The target is a conserved protein from Methanothermobacter. Its site spans helices, strands and loops, mixing acidic side chains with hydrophobic ones.

Target sequence: MKIIDLTHKIEDSMPVFPGDPPVKLRIESSDADYITSSLSLGMHTGTHIDAPLHAHCSALTVDGIGLEELTGEGFLVSGGEILNGGDIAVIRTGWSSRWGSEGYFRDYPGIKRRLAEELVEHEVLGVCVDGPSVDRPGETDIHKLLLKNGIWIVENITNTDLLPPKFRLFVVPLSVRAEASPARVFAVTGSGSGSSKDRSSFQR

Starting nanobody (VHH): EVQLVESGGGLVQTGDSLRLSCAASGSTSFFPRMAWFRQAPGKQRELVARVGGLGFTKYADFAKVRFTISRDTAKQTVYLQMSSLRPEDTAVYYCAVILGSTYYWGQGTQVTVSS

Here is the predicted structure of the unmutated complex.
């Protein structure tokens, strides 16, 4: 079993989308026994999930997304085509290598409309992308297409170069009544099915 | 292993209503994507309705007005409420569950609509 963390760290003054609230992480007290801190951030900071409310597709907020919707068989999409299906698509554009650069939030590629339409036809539960948006800068059509078809969106993942073609994916957001939430996102891979013939997996 | 238990079919008259049920179970799985299909004699199996992620529903054109799909997440059960039934709705109705890219099918339940 191998765990791959796909999440950007939350840090004071980390990169945010232009116009979004800055991240402020502050130690509020520190004494001999305890340290306590506070965190202020925009809901679309770092690795985060968008709920349908974000694009006005419904009133559904992050806390209303069932946990069963936030885990499943993940499959890697690279090169713009779906070669295998699954529950949750992880789209590797390569843009995560630009994290921290001035251009990260400016020139990102988004995903192509044809790919988004295929994901809808495949009825995936969710889509994760390794850039700041599924849309190109200034565009909203892909967000609306996915969210109005019941497909949640995770943005700003990283380490997708470590992923095999298939894995178990977990998206763990705050249970918050909001349009979006930071989330811990990770993949579990390995030979669990090959090490025990008595263990069941879902039926093929 | 996925097991699907369908119920609610039967013989009804034109204009009647009928509610189909399908309970899904497995070892550790949940079933966010569930659907109803139907197959009339000599015809291909066709989608009636599905409920997907986040409760999103999709209907075939013939079903949009007269049929309602719903899900009880706690029971992992999908329902098809059929209203204003017509003789052309006569078919075997199949429950389906989609996990990953694989469809799992129930045995089907017969719905017969007489004039």
């Amino acid at each position: 079993m191998k765990i791959i963390d796909l999440t950007h760290k939350i840090e004071d003054s980390m990169p945010v989308f232009p116009g979004d609230p800055p991240v402020k992480l502050r130690i509020e007290s520190s004494d001999a026994d305890y340290i306590t801190s506070s965190l202020s951030l925009g809901m679309h900071t770092g690795t985060h999930i968008d709920a349908p409310l974000h694009a006005h597709c419904s009133a559904l907020t992050v806390d209303g997304i069932g946990l069963e919707e936030l885990t499943g068989e993940g499959f890697l999409v690279s090169g713009g085509e779906i070669l295998n299906g699954g529950d949750i698509a992880v789209i590797r554009t390569g843009w995560s290598s630009r994290w921290g650069s001035e251009g990260y939030f400016r020139d990102y590629p988004g995903i192509k409309r044809r790919l988004a339409e295929e994901l809808v036809e495949h009825e995936v539960l969710g889509v994760c992308v390794d850039g700041p948006s599924v849309d190109r800068p200034g565009e909203t059509d892909i967000h609306k297409l996915l969210l109005k078809n019941g497909i949640w969106i995770v943005e700003n993942i990283t380490n997708t170069d470590l992923l095999p073609p298939k894995f178990r994916l977990f998206v763990v957001p705050l249970s918050v009544r909001a349009e979006a939430s930071p989330a811990r996102v990770f993949a579990v891979t390995g030979s669990g099915s090959g090490s025990s013939k008595d263990r069941s997996s879902f039926q093929r | 292993e996925v097991q699907l238990v369908e119920s609610g079919g039967g013989l009804v008259q034109t204009g009647d209503s009928l509610r189909l049920s399908c309970a899904a179970s497995g070892s550790t799985s949940f079933f966010p994507r569930m659907a109803w299909f139907r197959q009339a004699p000599g015809k291909q199996r066709e989608l009636v309705a599905r409920v997907g992620g986040l409760g999103f529903t999709k209907y075939a054109d013939f079903a949009k007005v007269r049929f309602t799909i719903s899900r009880d997440t706690a029971k992992q059960t999908v329902y098809l409420q059929m209203s204003s039934l017509r003789p052309e709705d006569t078919a075997v109705y199949y429950c389906a569950v989609i996990l990953g890219s694989t469809y799992y099918w129930g045995q089907g339940t017969q719905v017969t609509v007489s004039s």

Numbering is sequential along each chain, not an antibody scheme. The site includes acidic E68, E69, E73, D87 and E123, and hydrophobic P52, L60, I65, L125, I151 and W152. Mutations are always in the binder, and the residues it touches are the target's. All structures and binding effects here are computed predictions, not measurements.

## Step 1: G52M

G52, in CDR2, only grazes target E69. G52M makes predicted binding stronger and enters the parent. The methionine rests against target N149, probably filling space that glycine leaves empty.

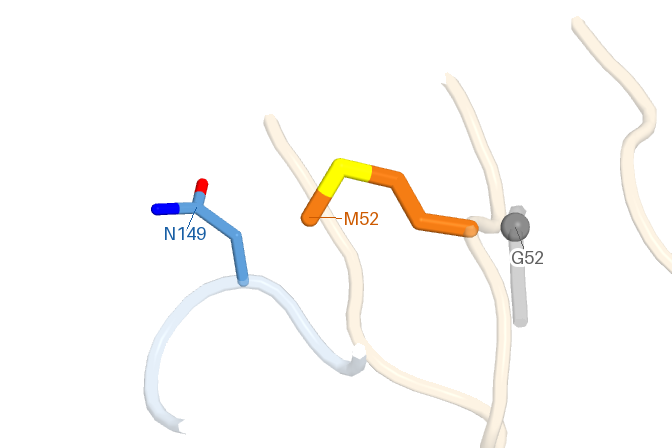
G52M beside target N149, with the old residue gray, the new one orange and the target blue. Dashes in these pictures mark polar contacts in a single prediction; the text follows the consensus of the predictions, so the two can differ.

## Step 2: L54M/G100S

L54, in CDR2, lies against target P52, L60, I65, E69, G150 and W152, its backbone hydrogen-bonded to E69. The backbone of G100, in CDR3, bonds to D87. Computationally, L54M/G100S strengthens binding, and both mutations are kept.

The binder shifts but retains these backbone bonds. M54 trades packing against E69 for I151, and binder I98 reaches E123. Flexible methionine may fit the hydrophobic patch better, though neither mutation is tested alone.

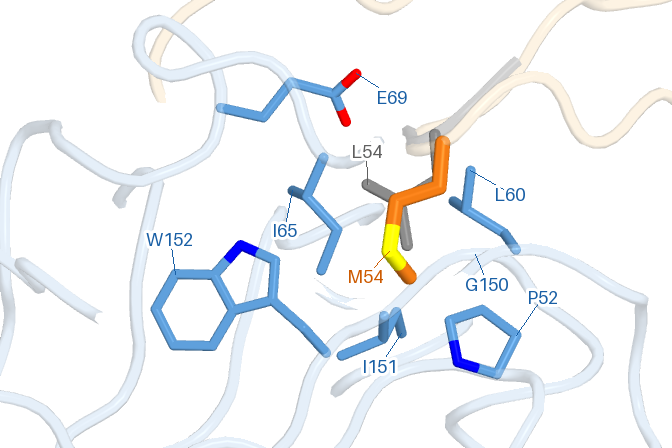
L54M among target P52, L60, I65, I151 and W152.

## Step 3: R50K

R50, in CDR2, leans on target E123 and forms a salt bridge with it. In silico, R50K should raise affinity, so it joins the parent. Lysine keeps the salt bridge without the packing; the contacts do not explain the gain.

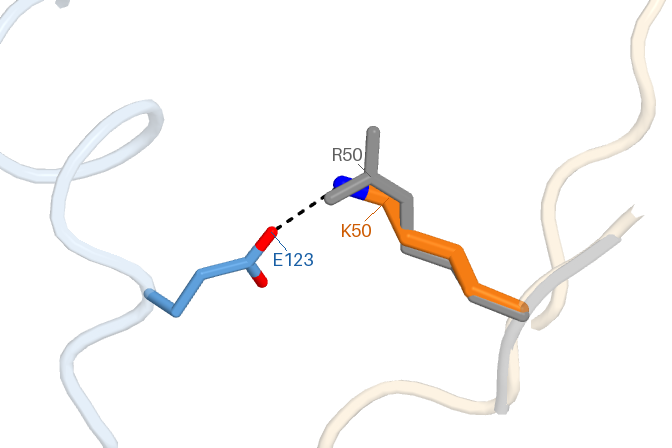
R50K beside target E123.

## Step 4: S100L

In the parent, S100 hydrogen-bonds to target E73, touches G86 and bonds to D87 through its backbone. The binder bearing S100L is predicted to stick worse than the parent, so serine stays. Leucine meets G86 and F202 but loses the hydrogen bonds, suggesting that nonpolar bulk fits this polar spot poorly.

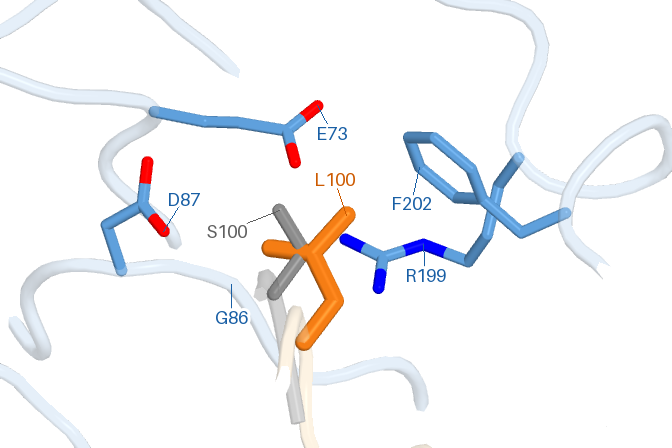
S100L with target E73, G86, D87 and F202.

## Step 5: F30Y

F30, in CDR1, rests on target E68 and E69. F30Y makes essentially no difference to predicted binding and is not kept. Tyrosine preserves the packing and adds a hydrogen bond to E69, which may only repay the cost of displacing water.

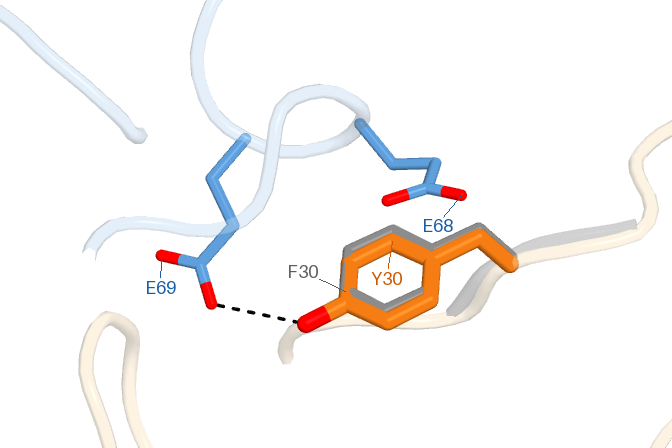
F30Y beside target E68 and E69.

## Step 6: F56N/S100K/S101R

F56, in CDR2, contacts target P52, C57, S58, K148 and G150. In CDR3, S100 bonds to E73 and D87, while S101 touches G85 and bonds to the backbones of G86 and H122. F56N/S100K/S101R is predicted to weaken binding greatly and is dropped.

The binder cannot be placed reliably, so there are no new contacts to interpret. Lost aromatic packing and a crowded CDR3 are both possible causes.

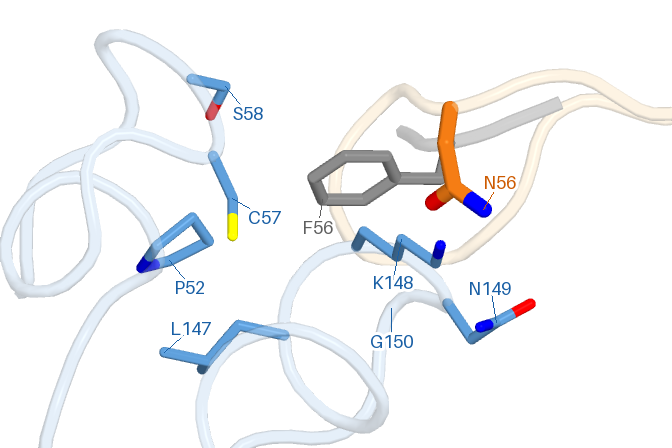
F56N with target P52, C57, S58, K148 and G150.

## Step 7: R33S/S101G

R33, in CDR1, forms a salt bridge with target E123 and bonds to the backbones of E123 and V124. S101 contacts G85, G86 and H122. In silico, R33S/S101G should leave affinity about the same, and the parent stands.

S33 hydrogen-bonds to E123, while G101 keeps only faint contact. The binder shifts, bringing its F30 onto L125 and its T73 onto E68, which may offset the losses.

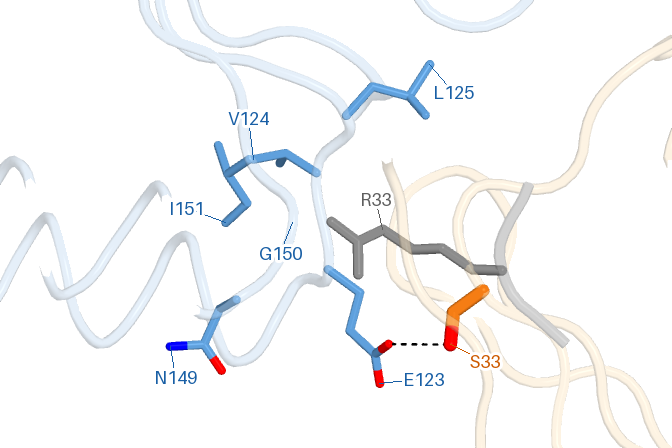
R33S near target E123, V124 and L125.

## Step 8: F30Y/M54W

F30 lies on target E68 and E69, and M54 occupies the hydrophobic patch around L60, I65 and W152. With F30Y/M54W, the binder is expected to stick far worse than the parent, and the pair is discarded.

Y30 again bonds to E69. W54 keeps methionine's packing partners but loses the backbone bond to E69. Since F30Y alone is neutral, tryptophan is the likely cause, its bulk perhaps displacing the loop.

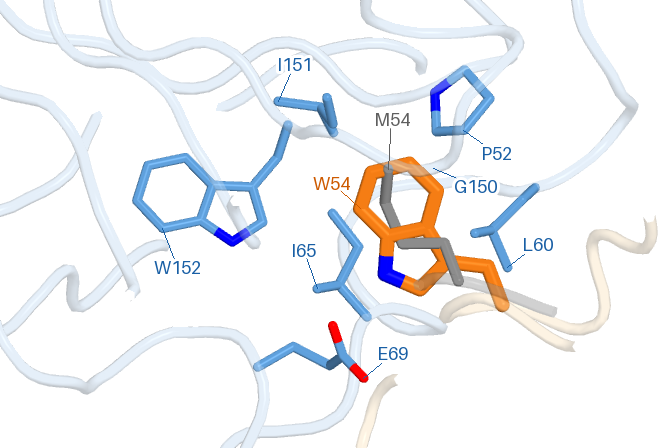
M54W among target L60, I65, E69 and W152.

## Step 9: F30Y/G53Q/S100R

G53, in CDR2, just brushes target E69 and G150; F30 touches E68 and E69, and S100 bonds to E73 and D87. F30Y/G53Q/S100R makes modelled binding weaker and is not adopted.

Y30 bonds to E69, and Q53 lies against E69 while bonding to the backbones of L125 and G150. However, R100 hardly reaches E73 or D87, and binder S101 loses its bond to G86. The loosened CDR3 may outweigh the gains.

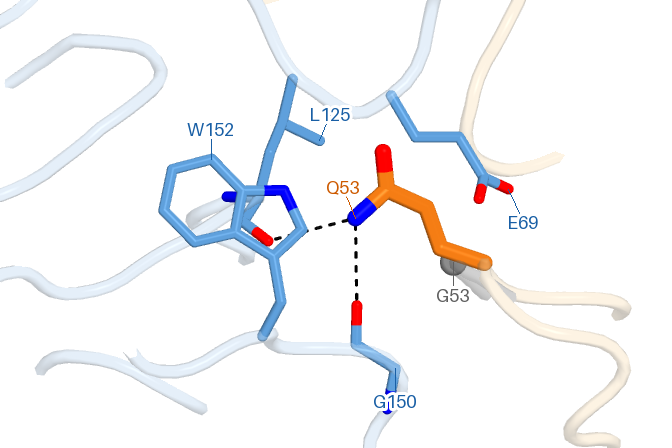
G53Q with target E69, L125, G150 and W152.

## Step 10: F30M/F56L/S100H

F30 covers target E68 and E69, F56 spans P52, C57, S58, K148 and G150, and S100 bonds to E73 and D87. Computation predicts that F30M/F56L/S100H weakens binding sharply, so the parent is unchanged.

M30 retains only E68, L56 meets K148 and N149, and H100 keeps the D87 bond but merely touches E73. Binder R71 gains a salt bridge to E68, apparently too little to compensate. No single mutation can be blamed.

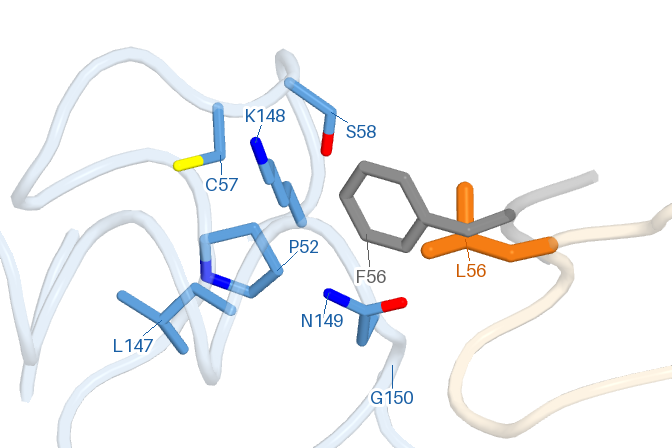
F56L near target P52, C57, K148 and N149.

## Step 11: K58P

K58, in CDR2, has only marginal contact with target N149. In silico, K58P should not appreciably alter affinity, and lysine stays. Proline makes no lasting contact. The binder shifts, its M52 moving from N149 to E123 as its F56 picks up N149, and the gains and losses seem to cancel.

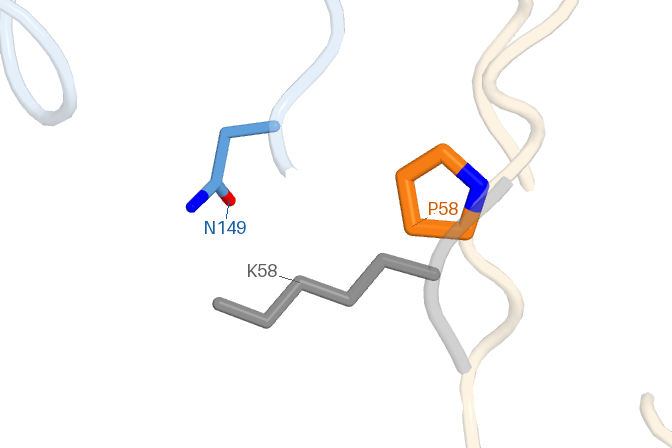
K58P near target N149.

## Step 12: M54S/Y103K

M54 sits in the target's hydrophobic patch, and Y103, in CDR3, hydrogen-bonds to E123. The binder bearing M54S/Y103K is predicted to hold far less well than the parent and is set aside. No trustworthy bound arrangement emerges. Small, polar serine plausibly leaves the patch uncovered, but Y103K may also contribute.

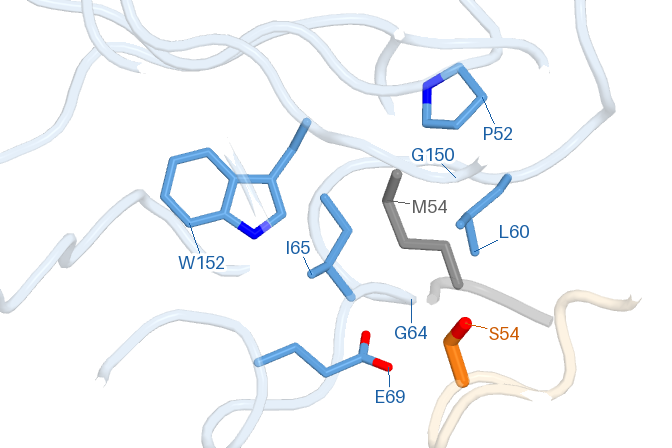
M54S among target P52, L60, I65 and W152.

## Step 13: F56V/S100G/Y103R

F56 touches target P52, C57, S58, K148 and G150, S100 bonds to E73 and D87, and Y103 bonds to E123. F56V/S100G/Y103R makes predicted binding stronger and becomes the parent.

V56 settles against N149 and G150, the restored G100 keeps the backbone bond to D87, and R103 forms a salt bridge with E123. Binder S101 switches its hydrogen bonding to the backbone of N84. The added charge pairing may help, although the mutations are not separated.

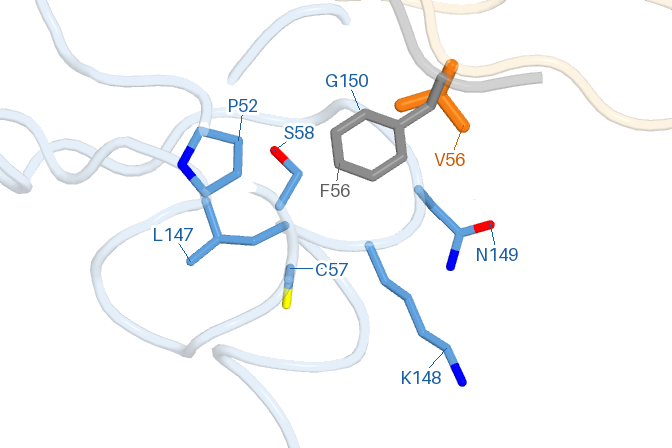
F56V with target P52, C57, N149 and G150.

## Step 14: G100R

G100 holds target D87 through a backbone hydrogen bond. G100R is computed to weaken binding, so glycine remains. Arginine keeps that bond and touches E73 without forming a salt bridge, while binder S101 swaps N84 for G86. The long side chain probably disturbs the loop without earning a charge pair.

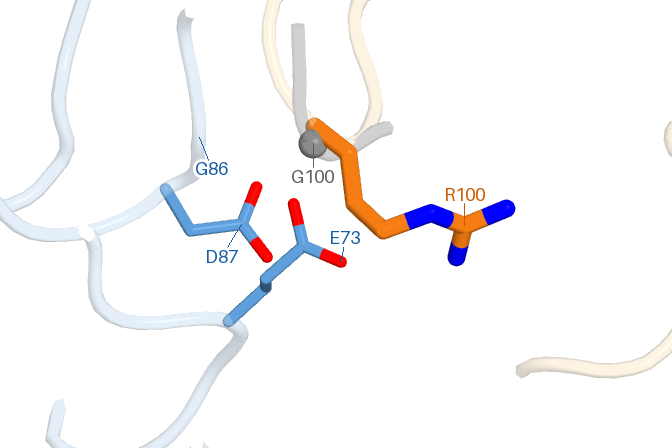
G100R beside target E73, G86 and D87.

## Step 15: R33F

R33 now forms a salt bridge with target D87, bonds to the backbone of E123 and lies against E123 and L125. In silico, R33F should lower affinity greatly, and it is rejected.

Phenylalanine touches E123, V124 and L125 but makes no polar bonds, and the binder shifts, losing packing at its P32, K50 and I98. Serine is tolerated alongside S101G in an earlier parent, so the trouble may be a bulky nonpolar ring among acids as much as the lost charge.

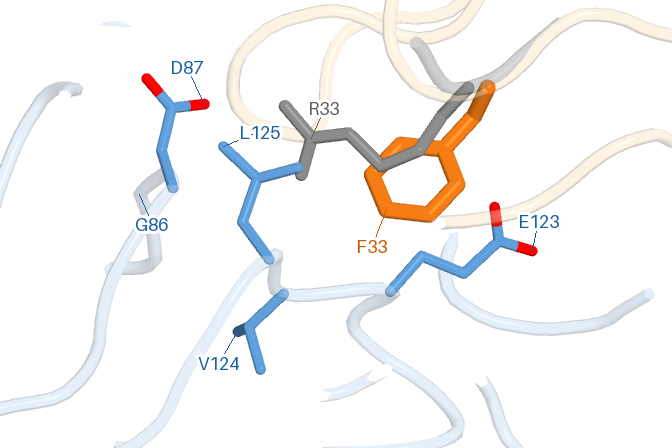
R33F with target D87, E123, V124 and L125.

## Step 16: F30N/K50Y

F30 rests on target E68 and E69, and K50 forms a salt bridge with E123. Carrying F30N/K50Y, the binder is expected to stick far worse than the parent, which is retained. N30 reaches only E68, and Y50 touches E123 without a charge to pair with it. Either loss could account for the drop.

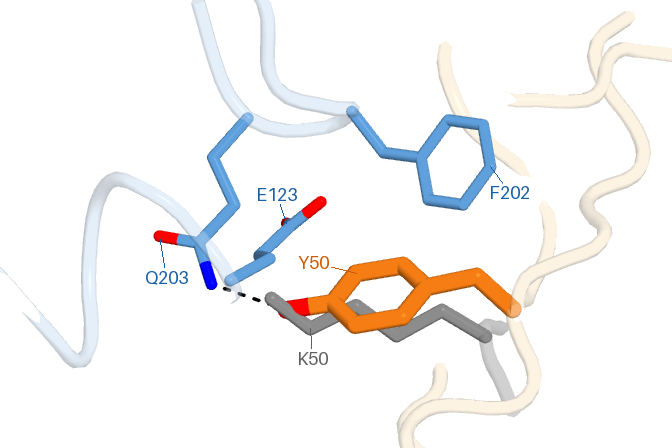
K50Y with target E123, F202 and Q203.

## The resulting design

The best design is the parent from step 13, which carries R50K/G52M/L54M/F56V/Y103R relative to the start. It is predicted to bind far better than the starting nanobody, and its interface is modelled with confidence.

Final sequence: EVQLVESGGGLVQTGDSLRLSCAASGSTSFFPRMAWFRQAPGKQRELVAKVMGMGVTKYADFAKVRFTISRDTAKQTVYLQMSSLRPEDTAVYYCAVILGSTRYWGQGTQVTVSS

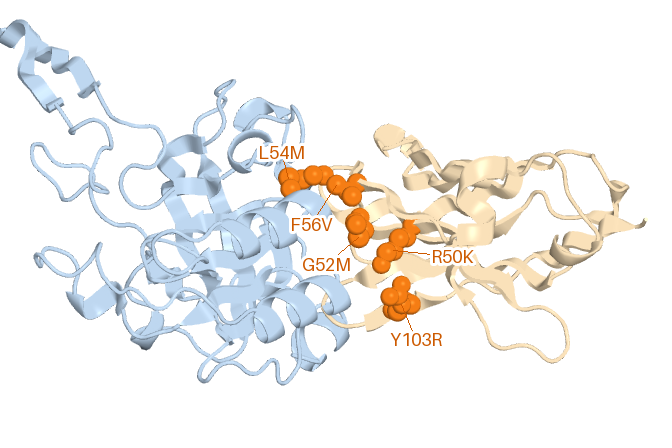
The final complex, with the target pale blue, the binder pale orange and side chains that differ from the start as orange spheres.

The predictions favor a flexible hydrophobic side chain at binder position 54, with methionine covering target P52, L60, I65, I151 and W152 while its backbone bonds to E69. Nearby, binder M52 and V56 cover N149; position 56 need not be aromatic. At position 30, phenylalanine and tyrosine serve about equally against E68 and E69.

Around target D87 and E123, they favor salt bridges from binder R33, K50 and R103, although a small polar residue at 33 can be tolerated. Position 100 does best as glycine or serine, with its backbone bonded to D87.

They argue against large side chains at 100, even positive ones, phenylalanine at 33 and tryptophan at 54. Serine at 54, asparagine at 30 or 56 and tyrosine at 50 are also suspect, though each appears only in combination with other mutations.